A binder for this site has to solve two problems at once. One part of the surface offers the edge of a β-strand and greasy side chains, which reward flat, dry contact. Right beside it is a groove lined with tryptophans and acids, where charge matters. The target is a GH16 domain-containing protein from the Terrabacteria group; GH16 enzymes typically cut polysaccharides. The binder is a 74-residue minibinder.

Every structure and every change in binding described here comes from a computer model; none of it has been observed in an experiment.

Target sequence: MAVEASIQMPNVTGRAAQGYWPAFWMLGSAFRGNYNNWPGVGEIDGMENVNGTNTEYGTLHCGVNPGGPCNETNGLGGNTPCSGTTCQASFHTYRVEVDRSTSPEQIRWYLDGVEFWHVASNNPGMDATTWANAVDHSFFIILDVAMGGSWPGNPTGATASGIPMLIDYVHVYTA

Starting binder sequence: MSDFDPDSRESSLDLNLELTPYWTRTDDGINVQATYVAIEQNEDGDLEIIPTEPVSYDNVGEDAREVIARAAGL

Predicted starting complex, target first:
Amino acid sequence: MAVEASIQMPNVTGRAAQGYWPAFWMLGSAFRGNYNNWPGVGEIDGMENVNGTNTEYGTLHCGVNPGGPCNETNGLGGNTPCSGTTCQASFHTYRVEVDRSTSPEQIRWYLDGVEFWHVASNNPGMDATTWANAVDHSFFIILDVAMGGSWPGNPTGATASGIPMLIDYVHVYTA
Amino acid sequence: MSDFDPDSRESSLDLNLELTPYWTRTDDGINVQATYVAIEQNEDGDLEIIPTEPVSYDNVGEDAREVIARAAGL
């Protein structure tokens, strides 16, 4: 399965961006109506950003919290800057591939068609049950802009209000 | 994309969508109004937008992502 979105992050930087937390992410479908099965149900963050930095974050959440195979609450994540223009200044493509066709299986993250992160099913500490519970099912997709939280911190009096995230498309590819 | 079978199925939504967060100062703290979109694949393999309403929360110490996830999971 692959999921790609064309997104311009909220066009806000510096002090005006304090507390902004845009996201393009997915949760295992069994999370719906059962809010106590996280992170075991799996969460794949195709894009996260905090505080208007020029940085894309891609993360897998799985297993148990705290700790476990996905080092919760942090998860197994990587990051990279947007190239050419910042993540806020223009649209970029954010893509995740869940590739179960190989051994080991892989999740791969791409920014503008360039892989910047991956997690394999044989990652140190990953057992087959934890991996399957996280990825061997359907997902639902969420796009949002949160404000405030433990990662970005709270908005301040300098924080801009009403700066949108723009989404051009979402594509899903299934074998 | 290069790793997929050329016969793989594609589902697409052309959204042209704006997701806009607002915050306001209140006597008791900060209120956030946020919008989200949730998308699922139907039985025919097509993408559908789950109908959504803006979420509101008053305490920014709360996990805003959990609030949005629960709203999307209704």

In the modelled complex, the binder's first two strands line up with the target strand that runs from Met165 to Thr174. Its third strand pairs with the target around Ile141 and Leu143. Its C-terminal helix lies near the target's Trp21, Trp25, Glu43, Asp45 and Glu48. Each step below edits the best design so far, called the parent.

## Step 1: positions 17, 40, 57 and 60

Q: Give a verdict on glutamine in place of Leu17, arginine in place of Glu40, phenylalanine in place of Tyr57 and alanine in place of Val60: tighter, looser or same binding? In the parent, Leu17 pairs through its backbone with the target's Ile167 and also packs against it. Glu40 forms a salt bridge with the target's Arg32, Tyr57 hydrogen-bonds to the backbone of Met147, and Val60 grazes Asn154.

A: Looser, the model predicts, so the parent stays. Gln17 keeps both contacts, and Ala60 gains a backbone bond with Gly149. Phe57 loses its hydrogen bond, and Arg40 now faces Arg32. Repulsion between those like charges is a likely cost, though four edits share the result.

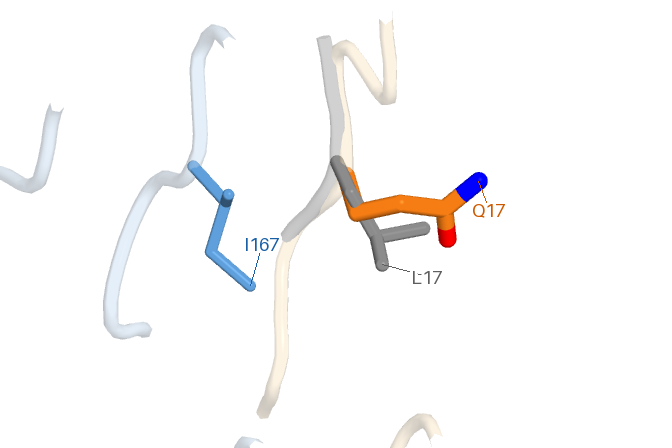
Glutamine in place of Leu17, with the old side chain gray, the new one orange and the target's Ile167 blue. Here and below, any dashes link polar atoms that lie close in one sampled model; some don't hold up in repeat predictions, and the text doesn't count them.

## Step 2: positions 37 and 65

Q: If you can, please tell me: with phenylalanine in place of both Val37 and Arg65, does the binder become less sticky toward the target? Val37 pairs backbone to backbone with the target's Leu143. Arg65 forms salt bridges with Glu43, Asp45 and Glu48 and lies against Trp21 and Trp25.

A: No, it is predicted to be about equally sticky, and the parent stays. Phe37 keeps its backbone pairing. Phe65 gives up the salt bridges but packs on Trp25, Trp38 and Glu43. Aromatic packing may make up for the lost charge pairing.

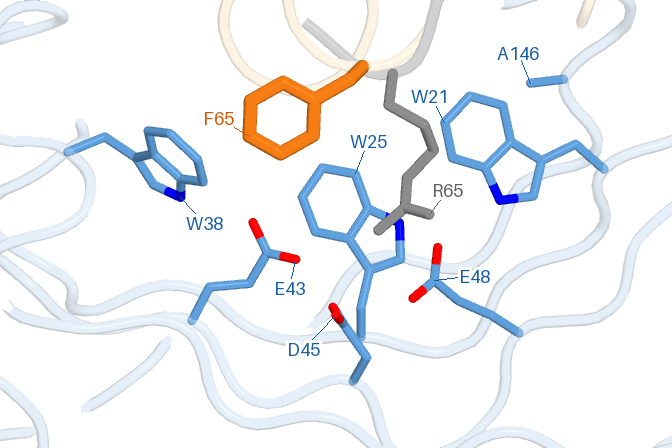
Phenylalanine in place of Arg65, near the target's Trp21, Trp25, Trp38, Glu43, Asp45 and Glu48.

## Step 3: positions 13 and 19

Q: How do methionine in place of Leu13 and phenylalanine in place of Leu19 alter the way the binder recognises the target? Leu13 pairs through its backbone with the target's Val170. Leu19 does the same with Met165, and its side chain packs on Leu143, Asp144 and Ile167.

A: Recognition is predicted to worsen, and the parent stays. Both backbone pairings survive. Phe19 trades Asp144 for Met165, while the binder's Trp23 loses its contact with Gly157. These small shifts don't clearly explain the drop.

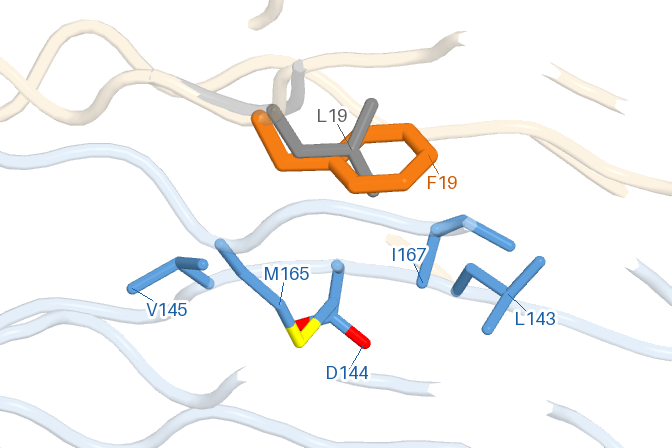
Phenylalanine in place of Leu19, beside the target's Leu143, Asp144, Met165 and Ile167.

## Step 4: positions 13 and 39

Q: Tell me whether threonine in place of Leu13, together with glutamate in place of Ile39, affects how the binder binds the target. Leu13 pairs with the backbone of Val170. Ile39 pairs with the backbone of Ile141 and rests its side chain on Val170.

A: It seems to: binding is predicted to weaken by a large margin, and the parent stays. Thr13 still pairs with Val170. Glu39 touches Ile141 but loses both the backbone bond and Val170, and Arg9 loses its pairing with Thr174. An acid is probably a poor fit between two greasy target residues.

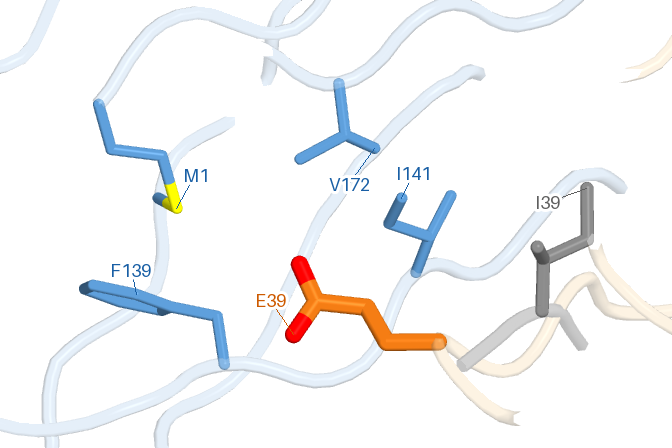
Glutamate in place of Ile39, with the old binder laid onto the new pose, near the target's Ile141 and Val172.

## Step 5: positions 15 and 70

Q: How would valine in place of both Leu15 and Arg70 change the binder's engagement with the target? Leu15 packs on the target's Ile167 and pairs with the backbone of Asp168. Arg70 lies against Tyr35 and bonds to it through its own backbone.

A: It is expected to leave engagement about unchanged, so the parent stays. Val15 keeps the backbone pairing but not the packing on Ile167. Val70 still packs on Tyr35 without the hydrogen bond. The contacts that remain may be enough.

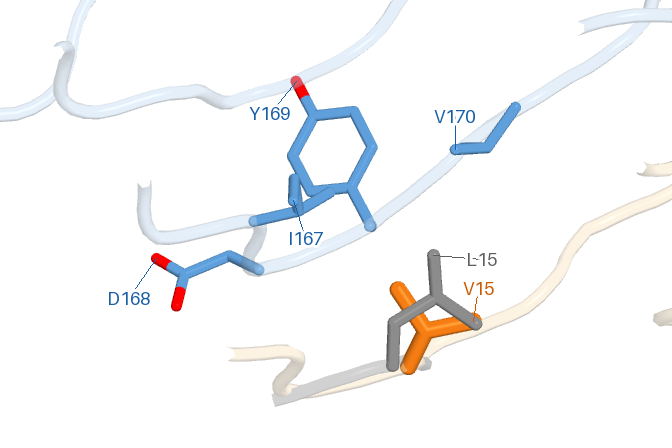
Valine in place of Leu15, close to the target's Ile167 and Asp168.

## Step 6: positions 10, 17, 21 and 36

Q: Is binding gained or reduced with tyrosine in place of Glu10, alanine in place of Leu17, leucine in place of Pro21 and valine in place of Tyr36? Glu10 packs on and hydrogen-bonds to the target's Tyr173, and Leu17 packs on Ile167. Pro21 sits against Tyr20, Val145 and Met147, and Tyr36 against Asp144.

A: Reduced, according to the model, and the parent stays. Tyr10 keeps the packing but not the hydrogen bond, Ala17 leaves Ile167 less covered, Leu21 loses Tyr20, and Val36 only grazes Asp144. Lost side-chain contact is a plausible cause, but the four edits can't be separated.

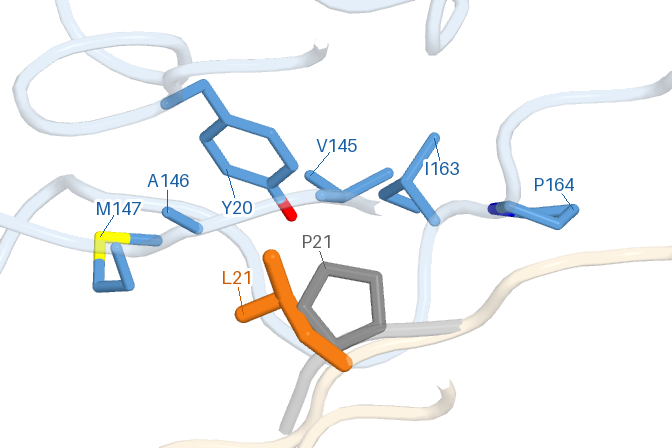
Leucine in place of Pro21, near the target's Tyr20, Val145 and Met147.

## Step 7: positions 17 and 35

Q: Give a verdict on arginine in place of Leu17 and serine in place of Thr35: tighter, looser or same binding? Leu17 packs on the target's Ile167 and pairs with its backbone, while Thr35 only grazes Asp144 and Val145.

A: Tighter, the model predicts, and this design becomes the parent. Arg17 keeps the backbone pairing but not the packing, and Ser35 touches the target as lightly as before. Elsewhere, the binder's Asn59 now packs on Gly148. The contacts don't account for the gain.

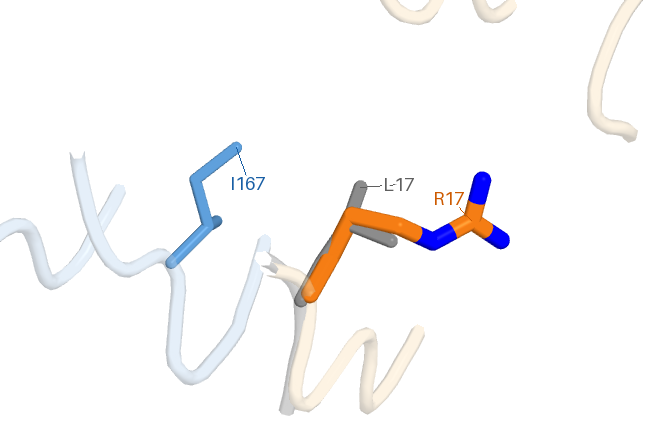
Arginine in place of Leu17, beside the target's Ile167.

## Step 8: positions 11, 21, 36 and 70

Q: If you can, please tell me: with asparagine in place of Ser11, glutamate in place of Pro21, phenylalanine in place of Tyr36 and proline in place of Arg70, does the binder become less sticky toward the target? Ser11 pairs with the backbone of Val172. Pro21 packs on Tyr20, Val145 and Met147, Tyr36 on Asp144, and Arg70 on Tyr35.

A: Yes, much less sticky by prediction, and the parent stays. Asn11, Phe36 and Pro70 keep those contacts, while Glu21 loses Tyr20. A charge set against Val145 and Met147 is a likely problem, though the edits came together.

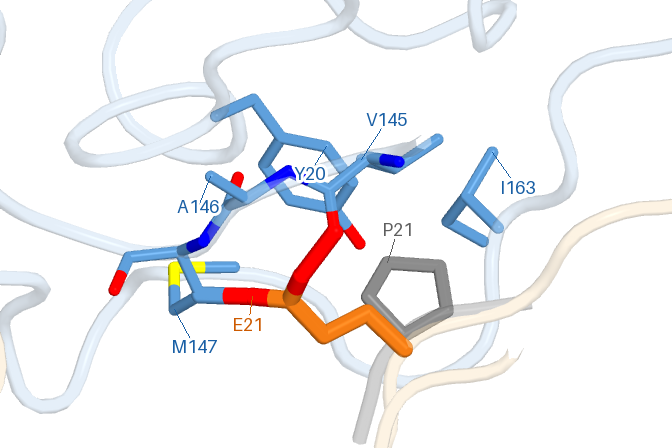
Glutamate in place of Pro21, near the target's Tyr20, Val145 and Met147.

## Step 9: positions 12 and 21

Q: How do threonine in place of Ser12 and valine in place of Pro21 alter the way the binder recognises the target? Ser12 packs on and hydrogen-bonds to the target's His171. Pro21 packs on Tyr20, Val145 and Met147 and pairs with the backbone of Gly162.

A: Recognition is predicted to stay about the same, and so does the parent. Thr12 keeps its hydrogen bond and reaches Tyr169, and Val21 keeps every contact Pro21 had. Both swaps are modest in size and polarity, which fits the flat result.

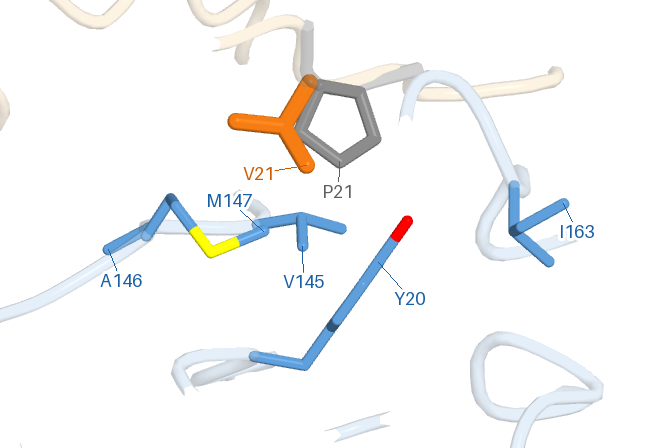
Valine in place of Pro21 in the step 9 design, near the target's Tyr20, Val145 and Met147.

## Step 10: positions 21, 36, 59 and 73

Q: Tell me whether valine in place of Pro21, valine in place of Tyr36, and alanine in place of both Asn59 and Gly73 affect how the binder binds the target. Pro21 has the contacts just described, and Tyr36 packs on Asp144. Asn59 packs on Gly148 and hydrogen-bonds to Asn154, and Gly73 pairs with the backbone of Gly33.

A: They seem to: binding is predicted to improve, and this design becomes the parent. Val21 again keeps its contacts, while Val36 and Ala59 touch the target only lightly. Ala73 swaps its backbone bond for packing on Phe31 and Arg32. That added packing may help, but no single edit can claim the gain.

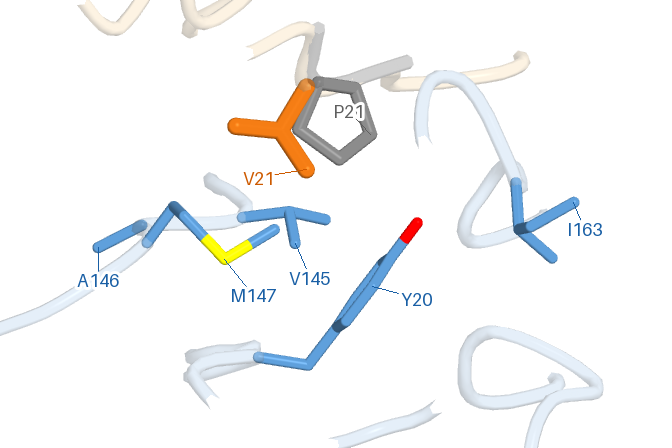
Valine in place of Pro21 in the step 10 design, near the target's Tyr20, Val145 and Met147.

## Step 11: positions 9 and 11

Q: How would glutamate in place of Arg9 and threonine in place of Ser11 change the binder's engagement with the target? Both old residues work through their backbones, Arg9 with the target's Thr174 and Ser11 with Val172.

A: They are expected to leave it about unchanged, and the parent stays. Both pairings persist. Because the backbone makes these contacts, the side chains probably matter little here.

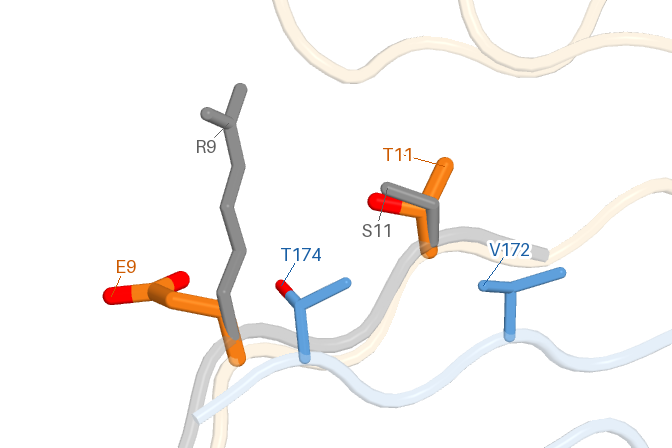
Glutamate in place of Arg9 and threonine in place of Ser11, along the target's Val172 and Thr174.

## Step 12: positions 36 and 41

Q: Is binding gained or reduced with phenylalanine in place of Val36 and leucine in place of Gln41? Val36 grazes the target's Ile142, Leu143 and Asp144, and Gln41 grazes Val172 and Thr174.

A: Neither; the model has it about unchanged, and the parent stays. Phe36 now packs on Asp144 and Leu41 on Val172. Why this extra packing brings no predicted gain is unclear from the contacts.

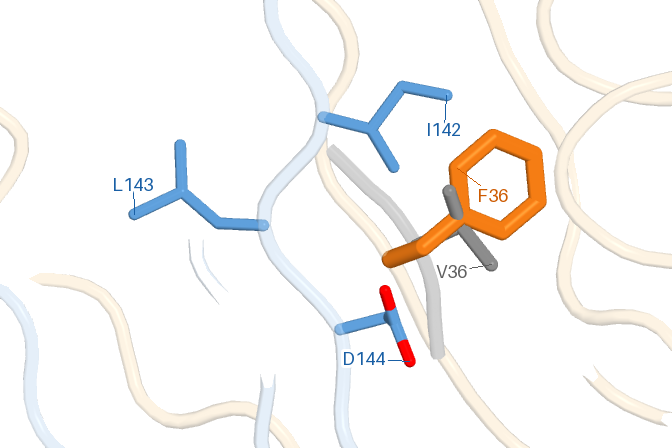
Phenylalanine in place of Val36, near the target's Ile142, Leu143 and Asp144.

## Step 13: positions 13 and 23

Q: Give a verdict on tyrosine in place of Leu13 and histidine in place of Trp23: tighter, looser or same binding? Leu13 pairs with the backbone of Val170. Trp23 packs on the target's Met147, Pro155, Thr156, Thr159 and Ser161, with hydrogen bonds to Thr159 and Ser161.

A: About the same, by prediction, and the parent stays. Tyr13 keeps its pairing. His23 keeps both hydrogen bonds and packs on Met147, Pro155 and Thr159, but no longer on Thr156 or Ser161. Histidine is also a flat aromatic that can hydrogen-bond, which may be why it substitutes well.

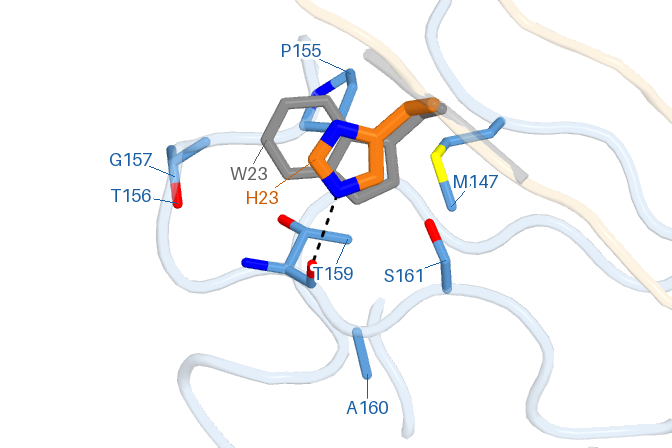
Histidine in place of Trp23, among the target's Met147, Pro155, Thr156, Thr159 and Ser161.

## Step 14: positions 10 and 12

Q: If you can, please tell me: with proline in place of Glu10 and threonine in place of Ser12, does the binder become less sticky toward the target? Glu10 packs on and hydrogen-bonds to the target's Tyr173, and Ser12 packs on His171.

A: No, it is predicted to be about equally sticky, and the parent stays. Pro10 and Thr12 keep the packing. The hydrogen bond to Tyr173 goes, as does Arg9's backbone pairing with Thr174. The packing that remains may be enough at this end of the strand.

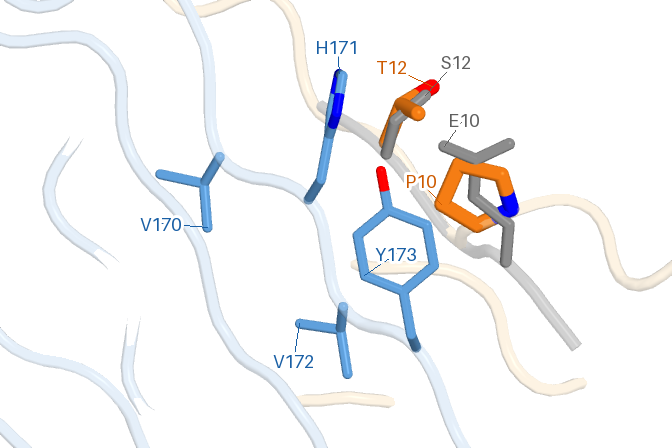
Proline in place of Glu10 and threonine in place of Ser12, near the target's His171 and Tyr173.

## Step 15: positions 3, 11, 17 and 39

Q: How do tyrosine in place of Asp3, leucine in place of Ser11, tyrosine in place of Arg17 and tryptophan in place of Ile39 alter the way the binder recognises the target? Asp3 has no steady contact. Ser11 and Arg17 pair through their backbones with Val172 and Ile167, and Ile39 pairs with Ile141 and packs on Val170.

A: Recognition is predicted to worsen, and the parent stays. Tyr3 gains a backbone bond to Arg95, and Tyr17 packs on Ile167. Trp39 packs on Ile141 and Leu143 but loses Val170, while Asn16 loses its bond with Asp168. Tryptophan's bulk may strain the strand pairing, though four edits are involved.

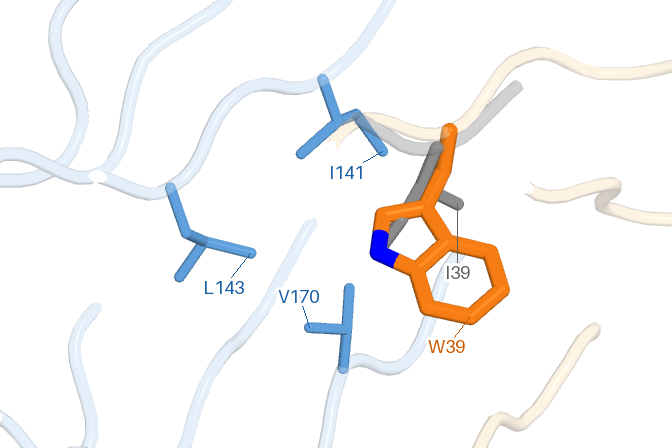
Tryptophan in place of Ile39, near the target's Ile141, Leu143 and Val170.

## Step 16: positions 36 and 64

Q: Tell me whether phenylalanine in place of Val36, with proline in place of Ala64, affects how the binder binds the target. Val36 grazes Ile142, Leu143 and Asp144, and Ala64 grazes Ala146 and Gly148.

A: It seems to: binding is predicted to improve, and this design becomes the parent. Phe36 packs on Asp144, and Pro64 packs on Trp21, Gly148 and Gly149. Phe36 brought no gain beside Leu41 in step 12, so Pro64's new packing is the likelier source, though it was never tried alone.

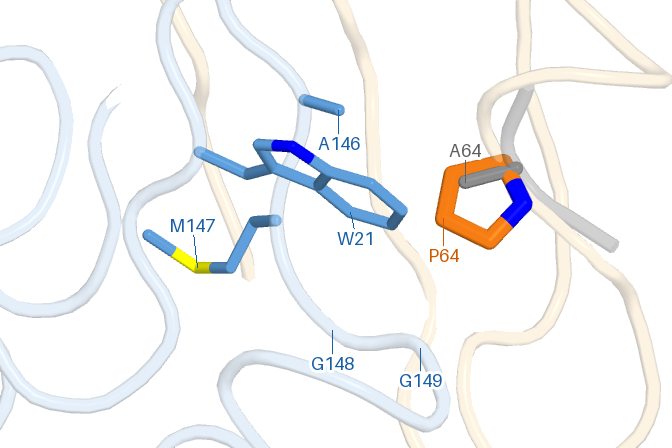
Proline in place of Ala64, near the target's Trp21, Gly148 and Gly149.

## Step 17: positions 24 and 41

Q: How would arginine in place of Thr24 and leucine in place of Gln41 change the binder's engagement with the target? Thr24 has no steady contact, and Gln41 grazes Val172 and Thr174.

A: They are expected to leave it about unchanged, and the parent stays. Arg24 still finds no partner. Leu41 packs on Val172, but Trp23 loses Gly157 and Ile68 loses Ala146. Those small gains and losses may cancel out.

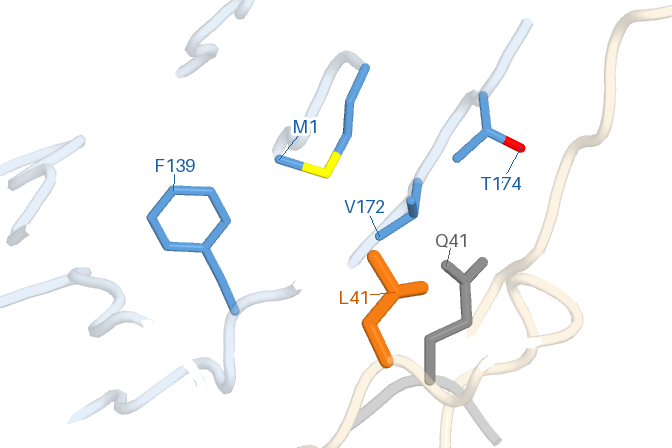
Leucine in place of Gln41, near the target's Val172 and Thr174.

## Step 18: positions 36 and 57

Q: Is binding gained or reduced with methionine in place of Phe36 and arginine in place of Tyr57? Phe36 packs on the target's Asp144, and Tyr57 hydrogen-bonds to the backbone of Met147.

A: Reduced, the model predicts, and the parent stays. Met36 still packs on Asp144, and Arg57 still bonds to Met147's backbone. Nearby, Trp23 loses Pro155 and Ile30 loses Asn154. The contacts don't show which edit is to blame.

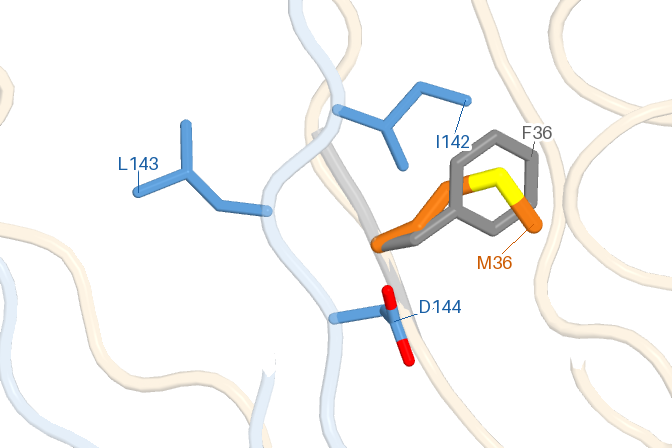
Methionine in place of Phe36, near the target's Ile142, Leu143 and Asp144.

## The best design and what the target wants

The best design is the one from step 16, predicted to bind far better than the start. It carries Arg17, Val21, Ser35, Phe36, Ala59, Pro64 and Ala73.

Final binder sequence: MSDFDPDSRESSLDLNRELTVYWTRTDDGINVQASFVAIEQNEDGDLEIIPTEPVSYDAVGEDPREVIARAAAL

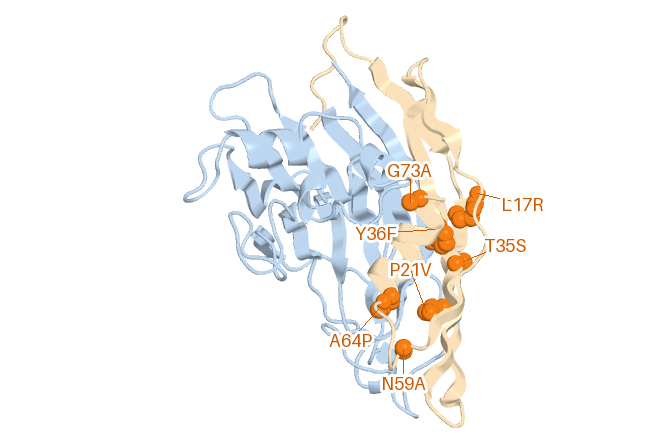
The whole final complex, with the target pale blue, the binder pale orange and the side chains that differ from the start shown as orange spheres.

The predictions favor a binder that first secures its strand pairing. Positions 9, 11 and 13 meet the target through their backbones, and several side chains are tolerated there. Position 39 seems to want a mid-sized greasy residue: isoleucine stays, while glutamate and tryptophan appear only in weaker sets.

Position 21 favors a compact, uncharged side chain against Tyr20, Val145 and Met147. Proline and valine both serve, while leucine and glutamate sit in sets that lose. Position 23 favors an aromatic that can also hydrogen-bond, either tryptophan or histidine.

On the helix, Pro64 and Ala73 add packing in sets that improve. Arg65 suits the acids at Glu43, Asp45 and Glu48, though phenylalanine does about as well. Keeping Glu40 opposite Arg32 and Tyr57 near Met147 looks prudent, since their replacements appear only in losing sets.

Position 17 is the puzzle: arginine comes with a gain, while glutamine, alanine and tyrosine come with losses, and the contacts don't say why. The main things to avoid are acids against greasy patches and like charges facing each other. Most edits came in groups, so these remain leanings, not rules.